# Design review: a minibinder for the KIB1-4 beta-propeller

The target is a KIB1-4 beta-propeller domain-containing protein from Brassicaceae.

Target sequence: MAMLLSRLRLGKPVFVRSSLLHSNALSNSLLQNPPYHVFTADPSGPRYPDLGKLIIFEANGYDSTHLEKKVPMELVDGKARVTIGSSHGWVATLKDDGIVRLQDDLNLVASDTDPKRIPLPPLVTLPHCQTKVVTNVAMSSSSPEDEDCVVALKFLGPQLSLCRPAQRNSEWTNIRIENPCFYSSPVMFSKKDGTFRILGSGGHLIGSWDLHKHKNKPKIQRLRFKNLPELTKTKRELLHSCCTSQHLVESTTTNETFLVKWYRKDTSNGVVKMKTRAVMVFKLYEEGKAVYTQDIGDLCIFLSKSEPFCVTASSFPGMCPNEVHTLDVDEHALVDLSDSSIISGICTFGSPYYFPPPKIDS

Starting binder: MTKEERKEFIEFIKKYLREQYKDEINFDKLKISVTKLPNNKLYVVYDLRKLGIKSLEQLVEVQDILDDGYDKWVKKQAQ

Computed backbone of the complex, before any changes:
Amino acid sequence: MAMLLSRLRLGKPVFVRSSLLHSNALSNSLLQNPPYHVFTADPSGPRYPDLGKLIIFEANGYDSTHLEKKVPMELVDGKARVTIGSSHGWVATLKDDGIVRLQDDLNLVASDTDPKRIPLPPLVTLPHCQTKVVTNVAMSSSSPEDEDCVVALKFLGPQLSLCRPAQRNSEWTNIRIENPCFYSSPVMFSKKDGTFRILGSGGHLIGSWDLHKHKNKPKIQRLRFKNLPELTKTKRELLHSCCTSQHLVESTTTNETFLVKWYRKDTSNGVVKMKTRAVMVFKLYEEGKAVYTQDIGDLCIFLSKSEPFCVTASSFPGMCPNEVHTLDVDEHALVDLSDSSIISGICTFGSPYYFPPPKIDS
Amino acid sequence: MTKEERKEFIEFIKKYLREQYKDEINFDKLKISVTKLPNNKLYVVYDLRKLGIKSLEQLVEVQDILDDGYDKWVKKQAQ
């Protein structure tokens, strides 16, 4: 009797947390929310016309989750175009008043009734630069309220701007990037090195900017790619026809850094839908060595318009390890690195941001 | 979305893929999840992992057929 019931419980995901044969690893995991993304919000009706009940997709499942948490509709409506990036569960917005704000409205553990909305200093545009098109946002720590947190805005073109929002009289430190290979690339924060990093176009260079540096000259690291897979002529031609983006992501739990190449292409039917065709992952080592791998162990990497992050899959029941999860305006995809198989979802709504698990620190 | 609408969508897409794709794959292993969101938009997930796709070319072709089938379904529902 007990053995049969144990099998039934182990064969059903619902019983994993409360099974008669529970694992100490499961009982020791207190991270309650997996990584997620927002599909949209369901309008709350005439009393609160600007709010909607949040609808998310959790990374360890295939079905949407409908929450009672109410959020501003403008943050989830792609037509409103107020969001310009995300990092550590904070969404950056830019509205008609010209002020960038960091908002925790879409963070599942943030207040439902008193969300934080932190204005950043007024933008200053350097000569021959622009600040209307933001590439992305990165943060040196998990909250812009931390005194030491540095927020980076990367703009399309030569301007990179840094500020410490929690400091009195915070101002932007504006950096002109001299090498055009960095102009269209996103910025990320490296906790390992304490620097903001940008990949050059093509993924051959890494530029690193110090948090306290006011000079335009980054430290440059050239990458040397190793263990590249043999590709057929047809596969090479297909990948060459794709739009390619390159992303850096760090795992603090394993002290590893990865470069991910994300290959996307329009459908052949003329509809403007970018689809994931392939992902290639490279593990970074000392002195710029970048080694192709199909095995990142118990990690999952998350790519979107948010600052890239990764998690340990075994911390979240039902999450498969060794995957790259991607999110674009029209697509959600999961790539199993072991065999390059893909789950592909068509997104019809929402903002294209992955949110990392909120860490609940007592 | 009603259970009937979901079944109709899934059957339509599977039939369309079976009709348009000429090579041998495990058509019966295609898993489709569909959710109707506000504004009558659909969120659709295709799980292609068990179809027996062996090349990037096959993957792209299958994905293109699925997208075309989705677009035809949407047009049909708008009439």

All structures and binding effects described here are inferred by computation rather than measured.

## The loop after strand 2

The first round makes L48→F in the binder, and the model expects binding to rise. The leucine meets target I342 only through a hydrogen bond between backbones. Phenylalanine keeps that bond and also rests against I342, so the larger hydrophobic side chain probably fits this end of the strand pairing better. This variant becomes the reference, the design on which substitutions are made and judged until another improves on it.

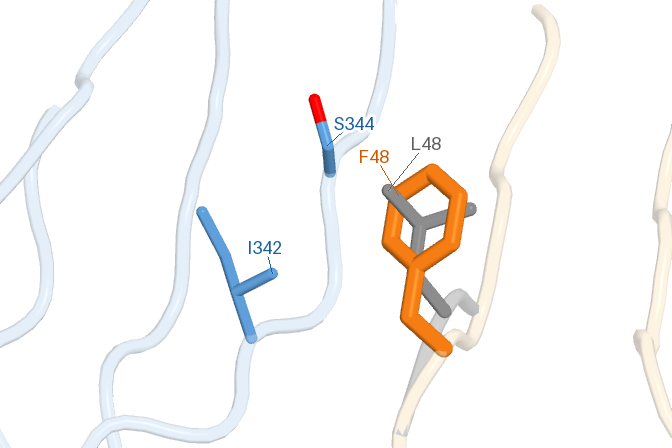
Binder L48→F beside target I342 and S344, with the old side chain in gray, the new one in orange and target residues in blue. Throughout, dashed lines are the polar contacts of just the one model drawn; the text counts only contacts that most of the models share.

## The helices and the N-terminus

With R6→T in binder helix 1, predicted engagement of the target is about unchanged. Neither residue holds a lasting contact with the target. Elsewhere, binder K41 and D67 gain contacts while Y43 and V45 lose some, and these changes may offset each other. The reference keeps R6.

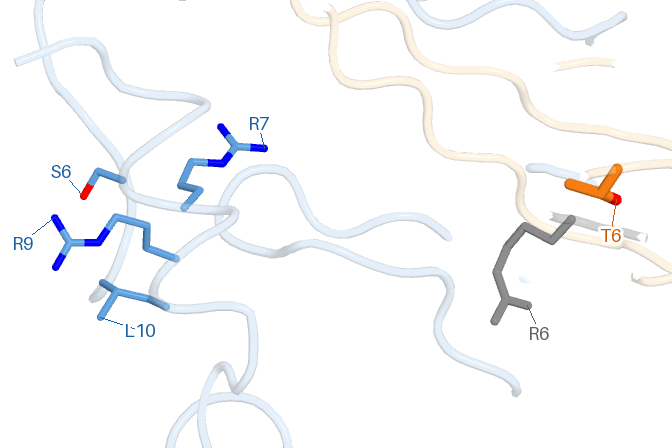
Binder R6→T, shown with target S6, R7, R9 and L10.

As a result of Q63→M in binder helix 2, computed affinity decreases. Glutamine hydrogen-bonds to target R277, whereas methionine only lies against it. The binder also shifts, and its L56 loses contact with R277. A polar amide seems a better neighbor for this arginine than a nonpolar thioether, and Q63 stays.

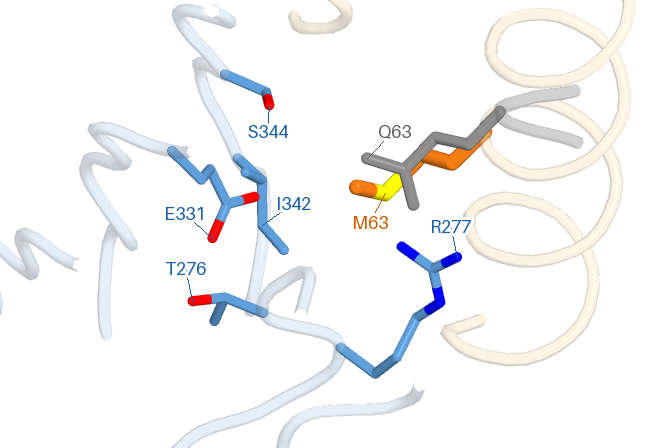
Binder Q63→M among target T276, R277, E331, I342 and S344.

If the binder takes on M1→A at its N-terminus, the complex is predicted to be less stable. Neither residue engages the target steadily, so local contacts offer no explanation. Binder F48 does lose both its backbone bond and its packing with target I342, which may contribute indirectly. The substitution is dropped.

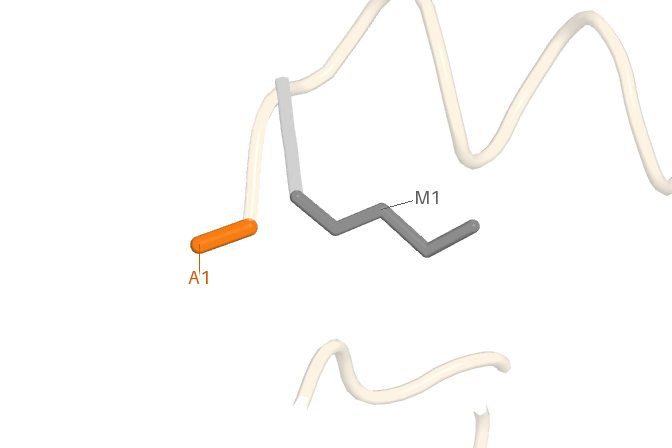
Binder M1→A, with the old binder laid onto the new pose and no target residue near enough to draw.

## Strand 2 and the N-terminal loop

For Y43→Q in binder strand 2, the model expects binding to fall. Tyrosine hydrogen-bonds to target H332 and nestles among F39, G345, I346, C347 and F349. Glutamine keeps the hydrogen bond and picks up target F57, but lets go of G345, I346 and F349. The broad ring therefore appears to contribute something the hydrogen bond cannot supply alone, and Y43 is retained.

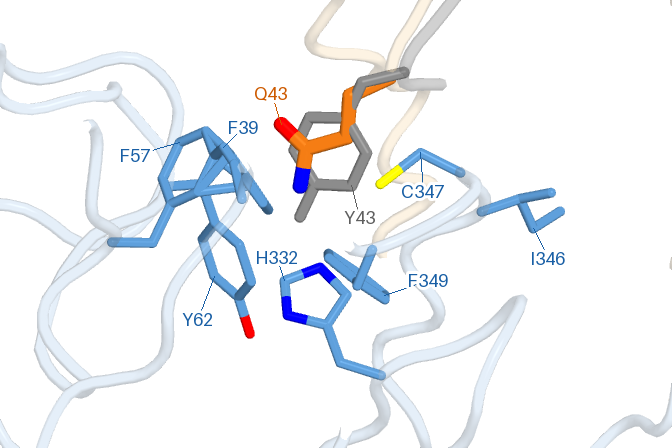
Binder Y43→Q with surrounding target residues, including F39, H332, I346, C347 and F349.

Modelled engagement wanes sharply with T2→Y in the binder's N-terminal loop. Threonine has no persistent target contact, yet the tyrosine variant cannot be placed on the target with confidence. The contacts do not reveal why, and the reference keeps T2.

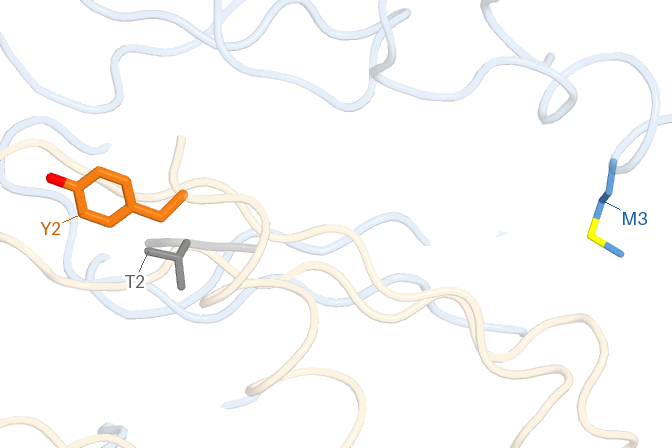
Binder T2→Y, shown with target M3.

Following Y46→F in binder strand 2, predicted affinity increases. Both residues pair their backbone with target S344 and lean on I346. Removing the hydroxyl may suit that nonpolar neighbor, but the binder also settles differently. Its L56 reaches target A278, Y70 reaches V271 and D71 reaches G270, while its Y43, V45 and L56 part from target I346, G345 and L239, respectively. The gain could come from either the ring's chemistry or this repositioning. F46 joins F48 in the reference.

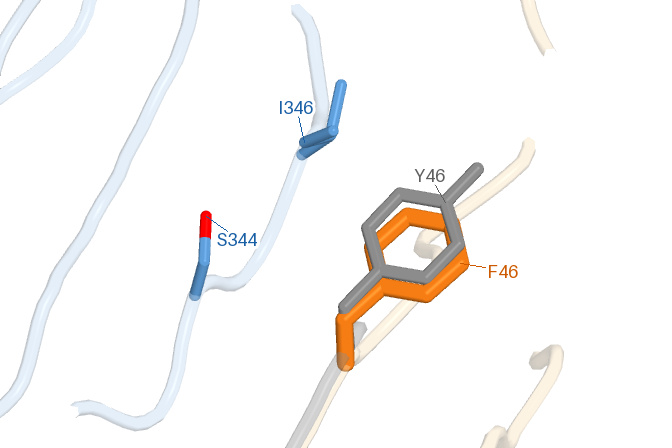
Binder Y46→F next to target S344 and I346.

Should the binder acquire D47→I, one position along the strand, the complex is expected to be far less stable. Aspartate sits against target I343, which might seem to invite a hydrophobic replacement, but the isoleucine variant has no reliable bound arrangement. The aspartate's charge or compact shape may matter, although its contact does not settle this. D47 remains.

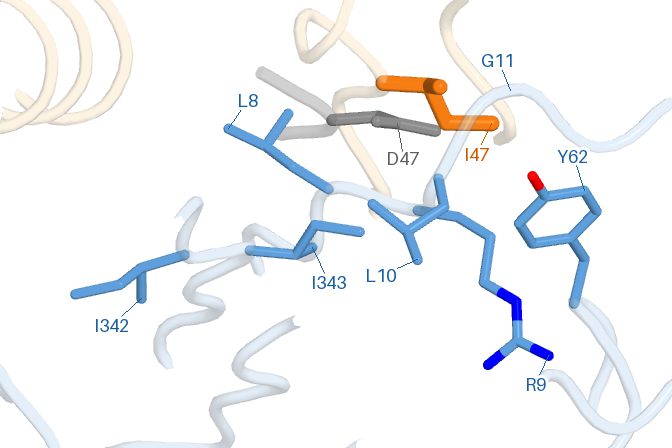
Binder D47→I with nearby target residues, including R9, L10, Y62, I342 and I343.

## Helix 2 and the loop leading into it

For E57→R in binder helix 2, the model expects binding to fall steeply. Glutamate hydrogen-bonds to target T232 and the backbone of K235, and lies along T234 and K235. With arginine, no dependable placement emerges. A plausible cause is that a hydrogen-bond acceptor gives way to a bulky, positive donor next to a lysine. The reference is unchanged.

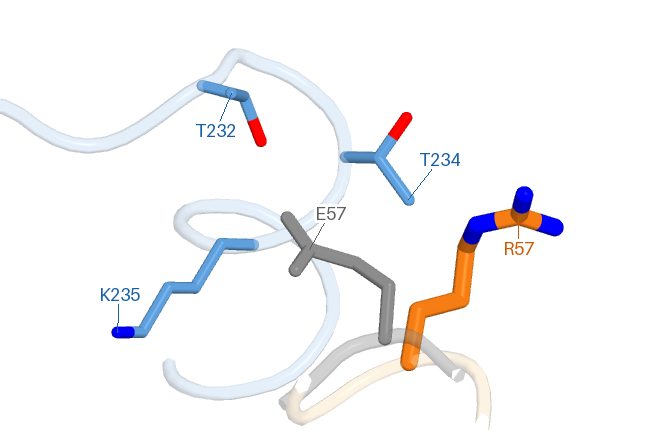
Binder E57→R beside target T232, T234 and K235.

Predicted engagement weakens greatly with F48→A in the binder loop after strand 2. Phenylalanine provides packing and a backbone bond to target I342, and alanine maintains neither. Helix 2 also loses its contacts with target A278, V271 and G270, despite gaining others with T267 and K273. Together with the leucine result, this suggests that hydrophobic bulk at position 48 helps seat the loop and helix. F48 is kept.

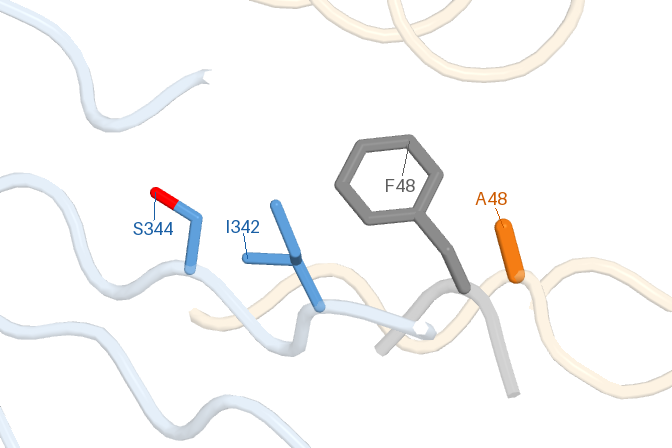
Binder F48→A near target I342 and S344.

As a result of E57→D in helix 2, computed affinity decreases. Aspartate still touches target T234, but lacks the glutamate's hydrogen bonds to T232 and the K235 backbone. Binder F48 also stops packing against target I342. Since the charge is preserved, side-chain reach probably matters as well, and E57 stays.

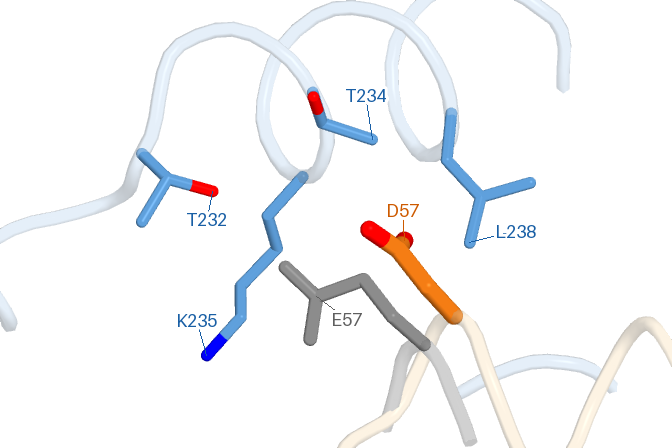
Binder E57→D with target T232, T234, K235 and L238.

Given L56→F at the adjacent helix position, the complex is predicted to be more stable. In the reference, leucine touches target K235 and A278. Phenylalanine keeps these and extends to L238, L239 and R277, apparently filling more of a patch formed by nonpolar side chains and the carbon stems of basic ones. Binder K41 also gains a hydrogen bond to the backbone of target F39. F56 is carried forward with F46 and F48.

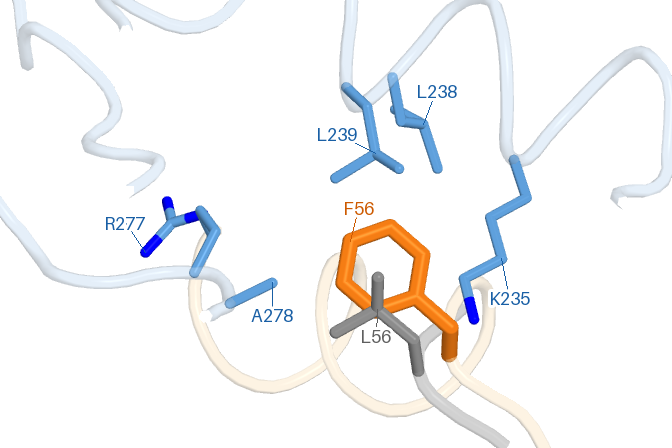
Binder L56→F among target K235, L238, L239, R277 and A278.

## The strands near their turn, and the face of helix 2

For P38→L in binder strand 1, the model expects a large fall in binding. Both residues contact target D42 and I55, so local packing does not account for it. Binder K41 loses its bond to the target F39 backbone, while binder Q63 gains one to R277. Proline's rigidity may help shape the nearby turn, and it is retained.

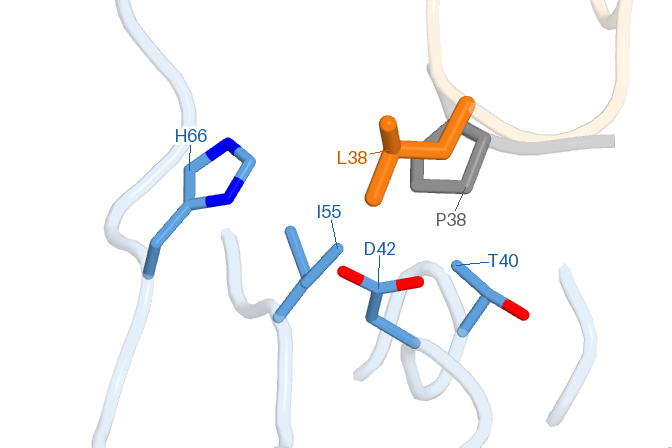
Binder P38→L with target T40, D42, I55 and H66.

Modelled engagement wanes with F56→D in binder helix 2. Aspartate touches only target K235, giving up the ring's contacts with L238, L239, R277 and A278. Across aspartate, leucine and phenylalanine, this site seems to reward hydrophobic coverage over a charge complementary to its basic residues. F56 stays.

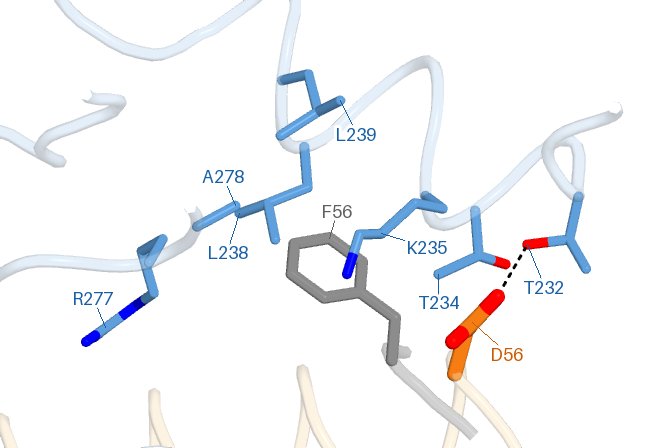
Binder F56→D with target residues including K235, L238, L239, R277 and A278.

After K41→Q in binder strand 2, predicted affinity roughly holds. Lysine hydrogen-bonds to the backbones of target F39 and T348 and rests on T348. Glutamine loses the F39 bond, but adds another to T348 and contacts C347. The exchange appears about even, and this round leaves the reference as it is.

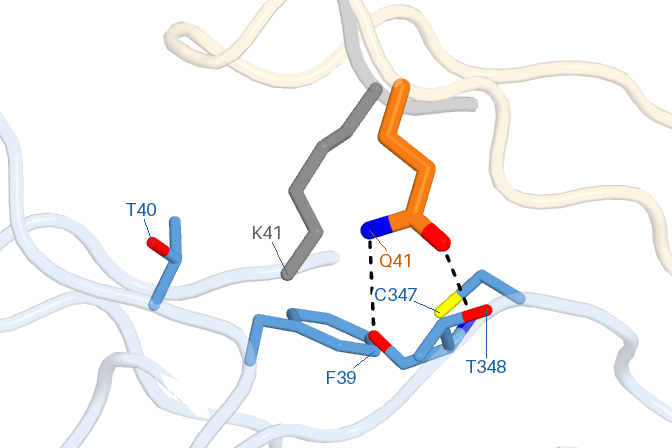
Binder K41→Q beside target F39, T40, C347 and T348.

## The whole interface

The best design carries Y46→F/L48→F/L56→F. It is predicted to bind far better than the starting binder, with a confidently modelled interface.

Final binder: MTKEERKEFIEFIKKYLREQYKDEINFDKLKISVTKLPNNKLYVVFDFRKLGIKSFEQLVEVQDILDDGYDKWVKKQAQ

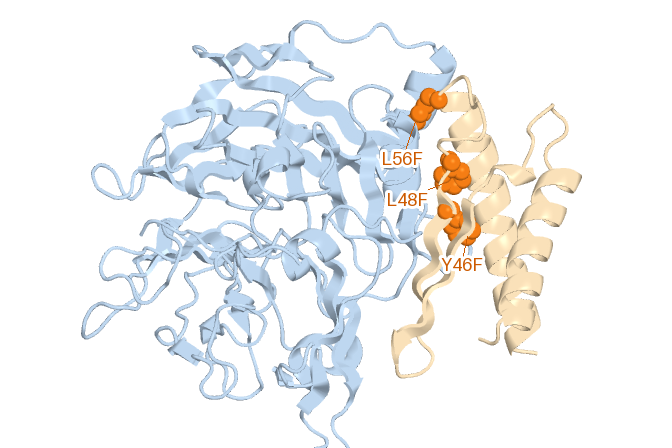
The final complex, with the target in pale blue, the binder in pale orange and side chains that differ from the start as orange spheres.

The predictions favor a binder strand that pairs with target S344 and I346, here through the backbones of F46 and V44. They prefer tyrosine to glutamine at binder position 43, near target F39 and H332, and phenylalanine at positions 46 and 48. F48 has no steady target contact in the final model, so its benefit may be partly structural.

On binder helix 2, they favor a large hydrophobic ring at 56 against target L238, L239 and A278, and a glutamate at 57 long enough to reach T232. Glutamine is preferred to methionine at 63, although it only rests against target R277 in the final model. Binder D64 and D67 form salt bridges with the target's K275–R277 patch, but no round tests them.

The predictions argue most strongly against shrinking binder position 48 to alanine, reversing the charge at 57, and making D47→I, P38→L or T2→Y. They also disfavor aspartate at 56 or 57 and alanine at 1, so even an N-terminus without steady target contacts should not be assumed free to change.